Designing a nanobody against a Sphingomonas toxin

The target is a toxin from an unclassified Sphingomonas, or possibly one domain of it: MSLELKFAKRAEDDLQQIWRYSAIEWGVEQADAYITGMRARCMLLCDNPALGPERFYGRRALRRWPAGSHILYYRIEGRRVRVVRILHSAMDPRRHLS

The starting nanobody, numbered sequentially along its chain: QVQLVESGGGLVQSGDSLRLSCTASGRDFSSFAMGWYRQAPGKRRELVADISSTGSTVYADSVKGRFTISRDNTKDTVYLQMNSLKPEDTAVYYCNARRLALYLDYWGKGTQVTVSS

Computed backbone of the complex, before any changes:
Amino acid sequence: MSLELKFAKRAEDDLQQIWRYSAIEWGVEQADAYITGMRARCMLLCDNPALGPERFYGRRALRRWPAGSHILYYRIEGRRVRVVRILHSAMDPRRHLS
Amino acid sequence: QVQLVESGGGLVQSGDSLRLSCTASGRDFSSFAMGWYRQAPGKRRELVADISSTGSTVYADSVKGRFTISRDNTKDTVYLQMNSLKPEDTAVYYCNARRLALYLDYWGKGTQVTVSS
């Protein structure tokens, strides 16, 4: 049974920033395709929530899973997968997960 | 359930200014990223300017320094101030409201801007 997908407000902002950067650099069509691929990764996690290994960032426990050049940071909340942040794979998560 | 109505287009001469407005009807305007796009005949629709729900802006290189996007959440309106217009700016300009996390993507019908030399 697939879980529901939810984005935290900061993750919604992350999505918009990723789209904006992609649209300026490569055009709207490429940006849309990238976001579509990223959302497909989120749906995979809704089908298989434990795929991403759990890690601690301070006192926060989050799972992580790659999506393109980004990492989805999420947790399982009952029947939901909540994406908390979406950070570029080169970023230090400890500096950006507060 | 969001409708977008653009206004302010018209015929002007090179070097003139125009201000486009886009008024949203519906709810939750302040939660949307708003954007202006343009499409010239025979060309693909391109992003001109985008303003996030928190006010952060980006611009296409071709309009930086000449165009300014702004929003007024009390009037559910986004603006595009277009200064130093060039014939190359001739296009239909479209307003867009977007929330990517919710798959919400709304478009206006467009307003024509024509810049004569």

All structures and outcomes here come from a prediction model, not from measurement, and real binding may differ.

1. What happens when the binder's CDR3 changes from R to G at position 98 and Y to F at position 103? R98 lies against target W19 and forms a salt bridge with D32, while Y103 hydrogen-bonds to target R39. Result: The calculation strongly disfavors the mutant and cannot place it reliably. Glycine has no side chain and phenylalanine no hydroxyl, so either loss could be responsible. The starting design remains the template, the best design so far.

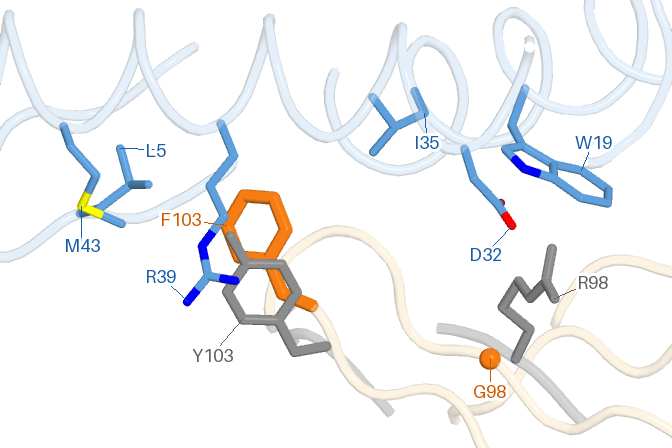
R to G at position 98 and Y to F at position 103 near target W19, D32 and R39, with old side chains gray, new ones orange and target residues blue. In every panel, a dashed line is a polar contact in that particular model; the text counts only contacts that most of the models share.

2. How does the template respond to D to Q at position 50 and Y to R at position 59, both in CDR2? D50 hydrogen-bonds to target Q16 and pairs with R20; Y59 only grazes target I24. Result: The mutant underperforms in silico. Q50 rests against target W19 and R20 without either polar bond, and R59 stays peripheral. Losing the charge opposite R20 is the likelier cause.

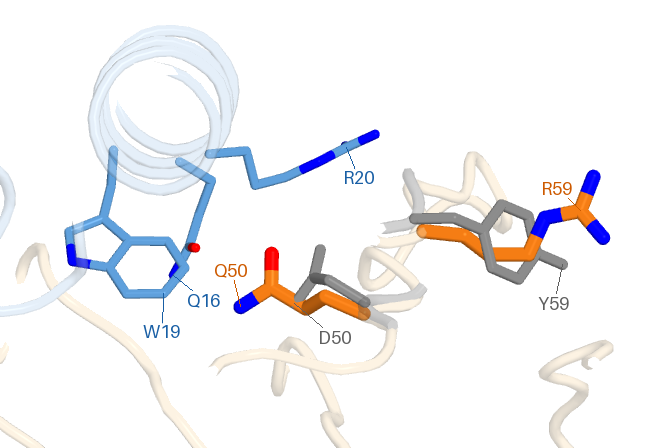
D to Q at position 50 and Y to R at position 59, with target Q16, W19 and R20.

3. What follows from S to D at position 56 and R to F at position 98? S56, in CDR2, makes backbone and side-chain hydrogen bonds with target R20, and R98 spans target W19 and D32. Result: By the model, binding is far less likely, and no dependable pose emerges. Phenylalanine cannot pair with D32, though the change at 56 may also contribute.

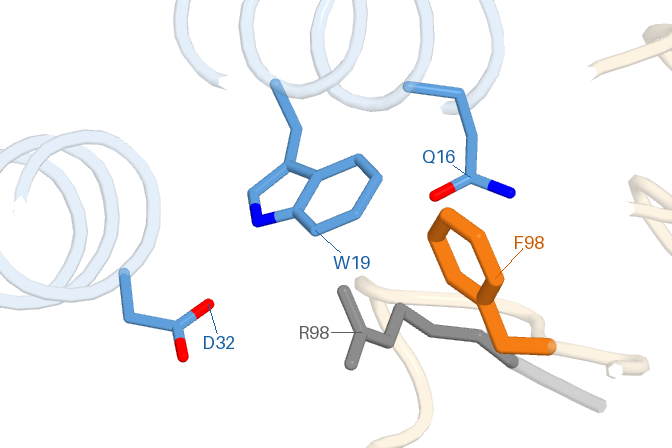
R to F at position 98, with target Q16, W19 and D32.

4. What does leucine do in two places, V to L at position 58 and Y to L at position 103? V58, in CDR2, touches target R20 and I24, and Y103 bonds to target R39. Result: Expected affinity is about unchanged, and the template stays. L58 keeps both neighbors, and L103 leans on R39 without a hydrogen bond, suggesting that this bond is dispensable.

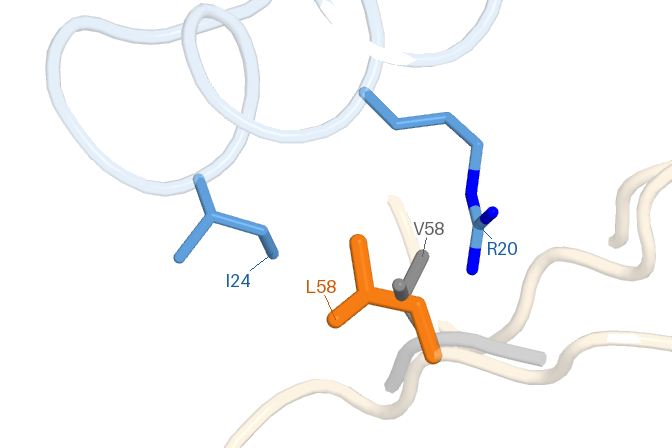
V to L at position 58, with target R20 and I24.

5. How do V to F at position 58 and A to S at position 101 fare? V58 meets target R20 and I24. A101, in CDR3, sits against target F7 and E12 and has a backbone hydrogen bond with R39. Result: The calculation favors this mutant, which becomes the template. F58 lies on target R20, S101 adds hydrogen bonds to target E12, and binder S52 and T54 now bond to target D13. The extra polar contacts may explain the gain, but neither mutation can be credited alone.

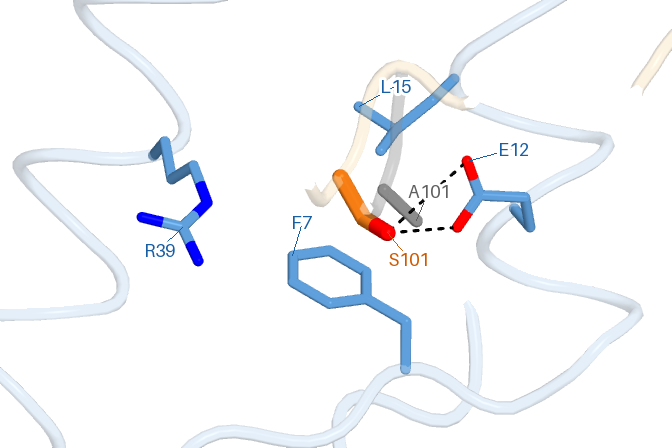
A to S at position 101, with target F7, E12, L15 and R39.

6. What comes of T to K at position 54 and F to Q at position 58? T54, in CDR2, touches target K9 and hydrogen-bonds to D13, while F58 covers target R20. Result: The mutant underperforms badly in silico, with its placement uncertain. Lysine might be repelled by target K9, and glutamine offers R20 less nonpolar surface than a ring does.

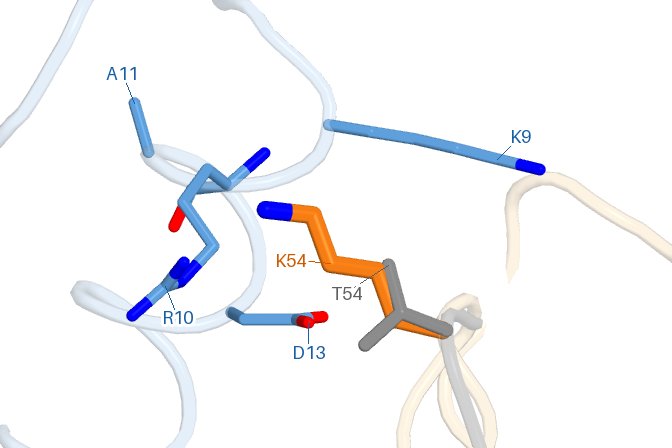
T to K at position 54, laid onto the template's pose, with target K9, R10, A11 and D13.

7. What is the effect of adding opposite charges, S to K at position 53 and Y to D at position 103? S53, in CDR2, hydrogen-bonds to target D13, and Y103 now rests on target T36 and R39. Result: The model finds binding about equally likely, so the template stands. K53 pairs with target E12, D103 still touches R39, and framework Y37 engages target W19 and V28. Lost bonds to D13 may offset these gains.

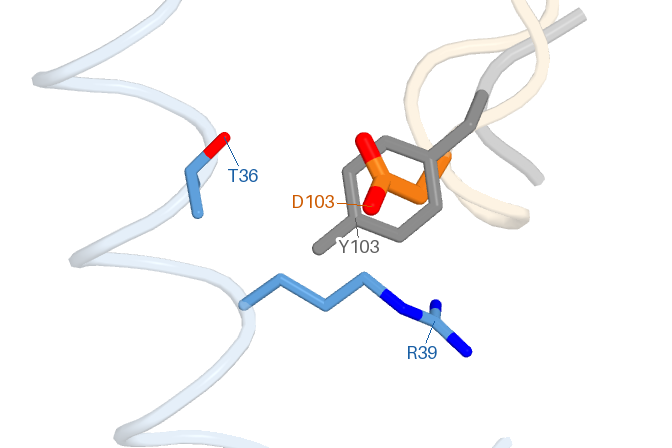
Y to D at position 103, with target T36 and R39.

8. What happens in CDR3 with L to G at position 100 and S to D at position 101? L100 nestles among target L15, Q16 and W19, and S101 touches target F7 and bonds to E12 and R39. Result: The pair is expected to reduce affinity. The binder shifts, and both new residues only skim the target. Glycine probably leaves a hydrophobic patch uncovered, while aspartate brings a like charge toward target E12.

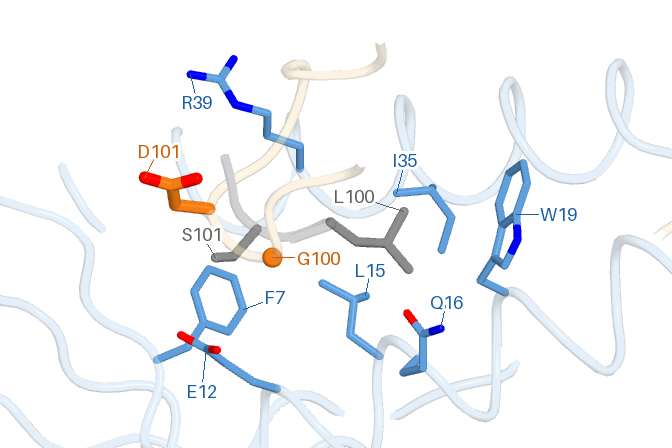
L to G at position 100 and S to D at position 101, with target F7, E12, L15, W19 and R39.

9. How does CDR2 take S to H at position 52 and F to Y at position 58? S52 hydrogen-bonds to target D13, and F58 lies on target R20. Result: The calculation shows no real preference, and the template is kept. H52 trades the D13 bond for contact with target Q16, while Y58 touches target R20 and I24. Either aromatic ring appears acceptable at 58.

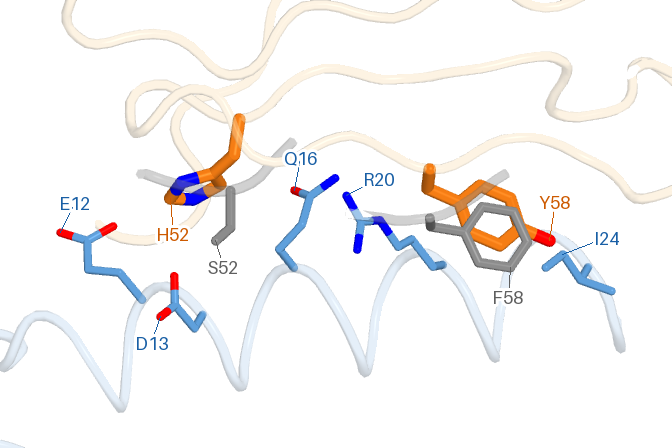
S to H at position 52 and F to Y at position 58, with target D13, Q16, R20 and I24.

10. What about S to Y at position 52 and L to A at position 100? S52 bonds to target D13, and L100 contacts target L15, Q16 and W19. Result: A large drop in affinity is predicted. Y52 spreads over target D13, Q16 and Q17 without a hydrogen bond. A100 keeps L15 and a backbone bond with target E12, but no longer reaches Q16 or W19. Lost packing at 100 plausibly matters, and bulk at 52 may too.

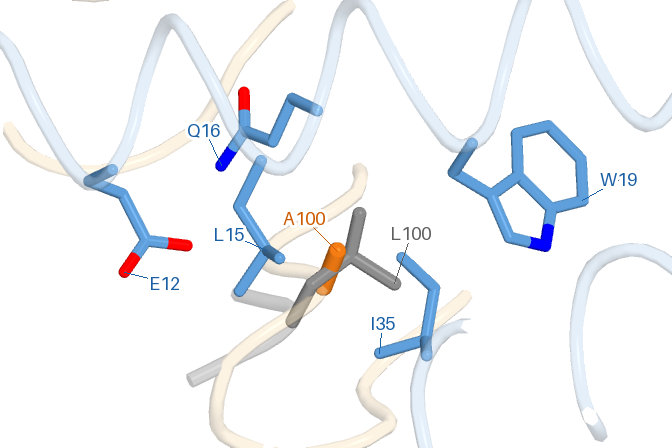
L to A at position 100, with target E12, L15, Q16 and W19.

11. Where do F to L at position 58 and L to N at position 100 lead? F58 touches target R20, and L100 fills the patch at target L15, Q16 and W19. Result: The mutant is less likely to bind, by the model. N100 hydrogen-bonds to Q16 and touches W19 but loses L15. L58 contacts target R20 and I24 and was tolerated earlier, so suspicion falls on putting a polar amide in a largely hydrophobic site.

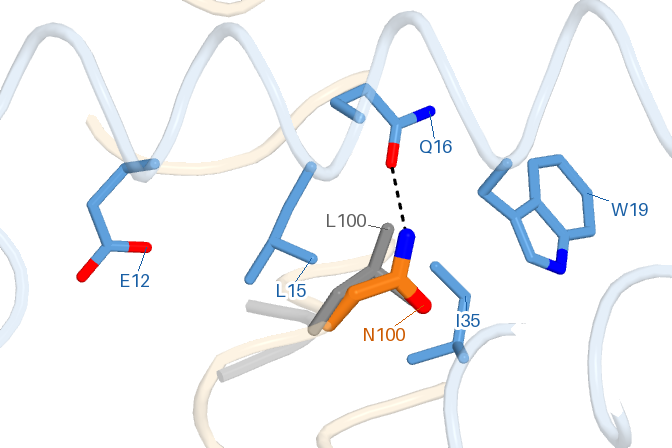
L to N at position 100, with target L15, Q16, W19 and I35.

12. What do F to Y at position 32 and Y to L at position 103 bring? F32, in CDR1, has no lasting contact with the target, and Y103 rests on target T36 and R39. Result: This mutant outperforms the template in silico and replaces it. Y32 stays out of contact, L103 keeps both neighbors, and binder L100 now also reaches target I35. CDR3 may fit more snugly, although leucine at 103 brought no net gain in mutant 4 and an indirect effect of Y32 is possible.

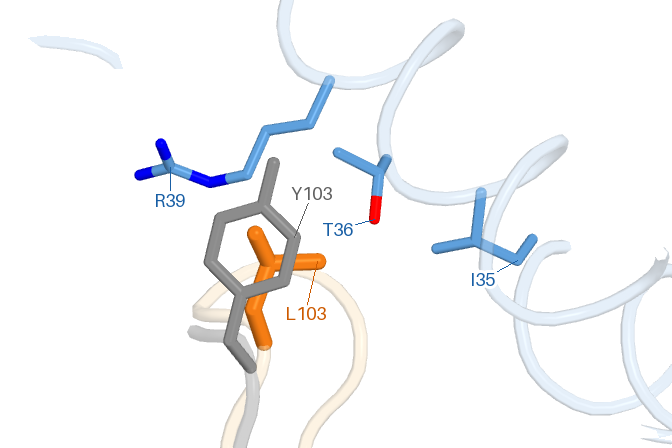
Y to L at position 103, with target I35, T36 and R39.

13. How do D to S at position 50 and S to Y at position 101 compare with the new template? D50 bonds to target Q16 and R20, and S101 to target E12 and R39. Result: The calculation disfavors them. S50 only brushes target W19. Y101 spreads across target L5, K6, F7 and E12 but loses the hydrogen bonds to E12. Wider packing apparently does not repay the polar contacts lost at both sites.

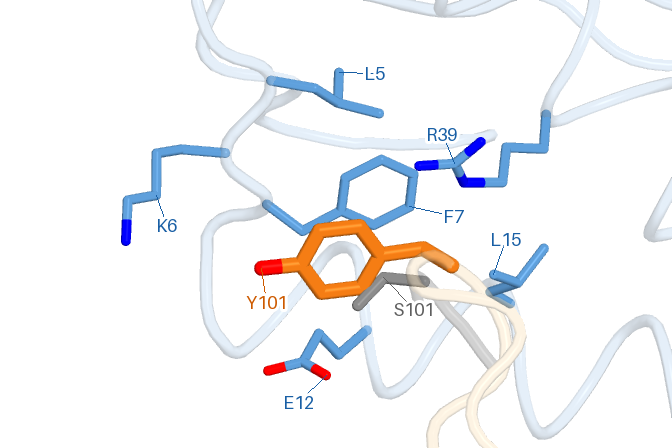
S to Y at position 101, with target L5, K6, F7, E12 and R39.

14. What results from F to E at position 58 and S to K at position 101? F58 now covers target R20 and I24, and S101 bonds to target E12 and R39. Result: Binding becomes much less likely by the model, which finds no trustworthy pose. Each new charge could complement a neighbor, but glutamate is a poor partner for I24, which may outweigh that. The effect of lysine cannot be separated out.

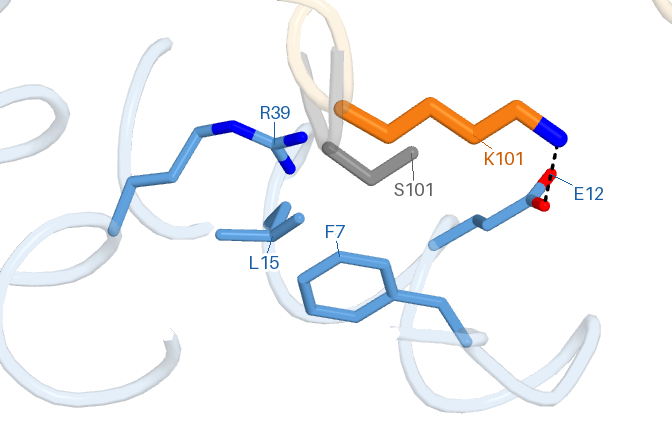
S to K at position 101, with target F7, E12, L15 and R39.

15. What if S to Y at position 101 is paired with R to M at position 98? In this template R98 lies against target W19, and S101 bonds to target E12 and R39. Result: The mutant falls far below the template in silico. M98 keeps the W19 contact, Y101 again lacks the E12 bonds, and binder L100 loses its backbone bond with E12. Arginine may supply a useful charge near target D32, though the contacts do not fully explain so large a drop.

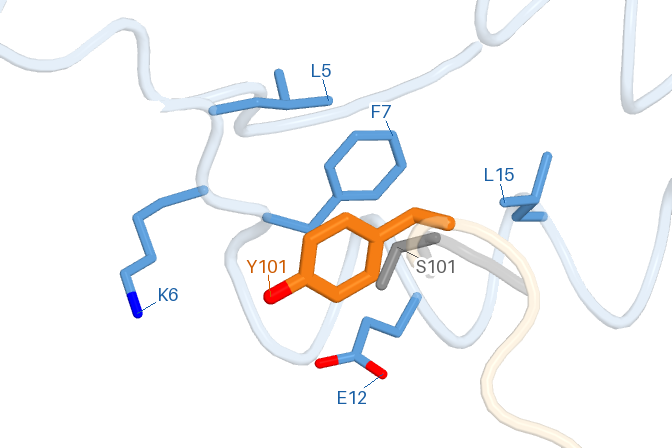
S to Y at position 101, with target L5, K6, F7, E12 and L15.

16. How do two aromatic mutations fare, F to Y at position 58 and S to F at position 101? F58 touches target R20 and I24; S101 touches target F7 and bonds to E12 and R39. Result: They are expected to reduce affinity sharply. Y58 keeps the same neighbors. F101 reaches target L5, F7, L15, R39 and C42 but abandons E12. Since Y58 was tolerated in mutant 9, the ring at 101 is the likelier cause.

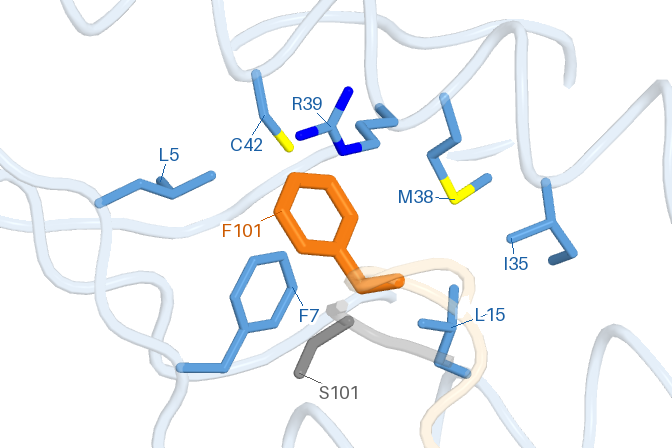
S to F at position 101, with target L5, F7, L15, R39 and C42.

17. What happens with S to R at position 52 and L to V at position 102? S52 hydrogen-bonds to target D13, while L102, in CDR3, only grazes target R39. Result: The calculation heavily disfavors the pair. V102 remains marginal. R52 forms a salt bridge with target D13 and touches Q16 and Q17, but also approaches target R20. Repulsion or crowding may outweigh the new bridge.

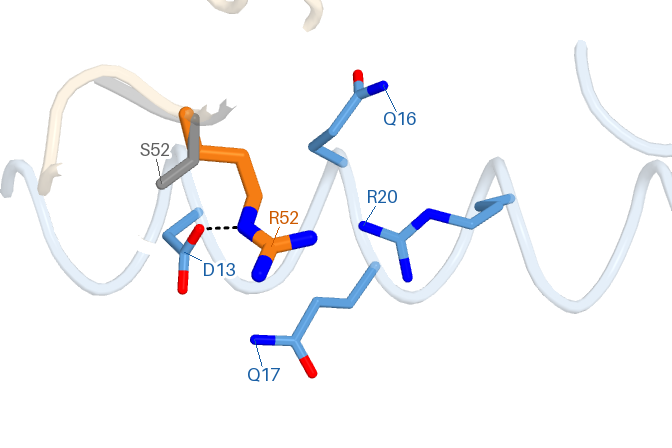
S to R at position 52, with target D13, Q16, Q17 and R20.

18. What is the effect of S to H at position 52 together with L to E at position 103? S52 bonds to target D13, and L103 rests on target T36 and R39. Result: Predicted affinity falls steeply. H52 moves to target Q16, and E103 gains a salt bridge with R39 while losing T36. Giving up leucine's packing may be costly, but H52 and an acidic residue at 103 were each tolerated in earlier mutants, so the cause is uncertain.

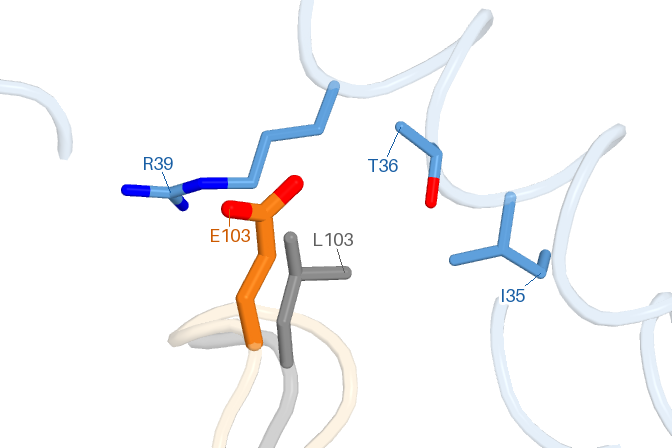
L to E at position 103, with target I35, T36 and R39.

19. What follows from S to R at position 101 and L to Q at position 102? S101 touches target F7 and bonds to E12 and R39, and L102 is at the fringe of target R39. Result: The mutant outperforms in silico and becomes the template. R101 keeps F7 and the backbone bond with R39 and forms a salt bridge with E12, while Q102 stays peripheral. The binder shifts, bringing framework Y37 onto target W19 and V28, and L47 onto target A23, as S52 releases D13. The bridge and framework packing plausibly help, though neither mutation is tested alone.

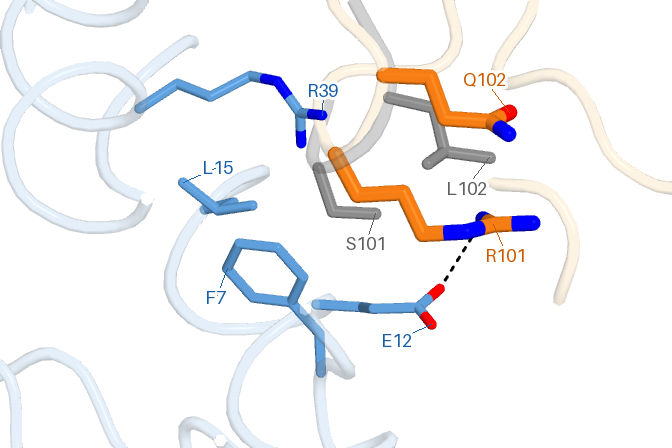
S to R at position 101 and L to Q at position 102, with target F7, E12, L15 and R39.

Mutant 19 is the best design overall, with a confidently modelled interface, and the calculation favors it far above the start. It carries F to Y at position 32, V to F at position 58, S to R at position 101, L to Q at position 102 and Y to L at position 103.

Its sequence is: QVQLVESGGGLVQSGDSLRLSCTASGRDFSSYAMGWYRQAPGKRRELVADISSTGSTFYADSVKGRFTISRDNTKDTVYLQMNSLKPEDTAVYYCNARRLRQLLDYWGKGTQVTVSS

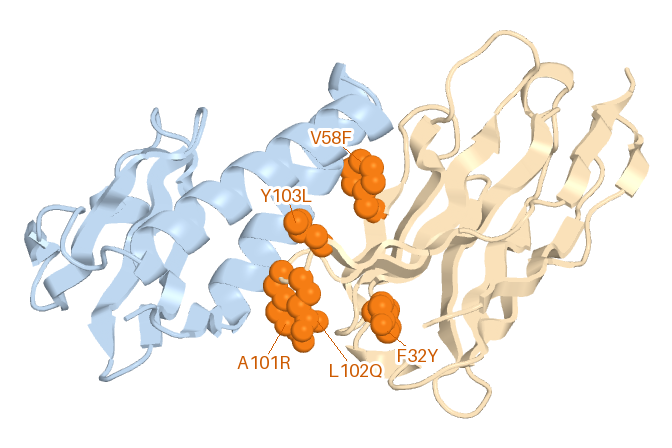
The final complex, with the target pale blue, the binder pale orange and side chains that differ from the start as orange spheres.

What does this target want from a binder? Mutations come in pairs, so single-position lessons remain inferences. In CDR3, the predictions favor arginine at 98 against target W19 and D32, and leucine at 100 covering target L15, Q16, W19 and I35. Position 101 does best with a side chain that bonds to target E12, such as serine or arginine, while its backbone holds R39. Leucine suits 103, beside target I35, T36 and R39.

In CDR2, the predictions favor aspartate at 50 and serine at 56 bonding to target R20, with an aromatic or aliphatic residue at 58 over R20 and I24. Framework Y37 and L47 extend the interface across target W19, A23, I24 and V28.

The calculation disfavors mutants that replace D50 or R98, put a small or polar residue at 100, or place a ring or an acid at 101. The same holds for glutamine or glutamate at 58 and tyrosine or arginine at 52. An added salt bridge alone is no assurance of better predicted binding, especially when it costs packing or brings like charges together.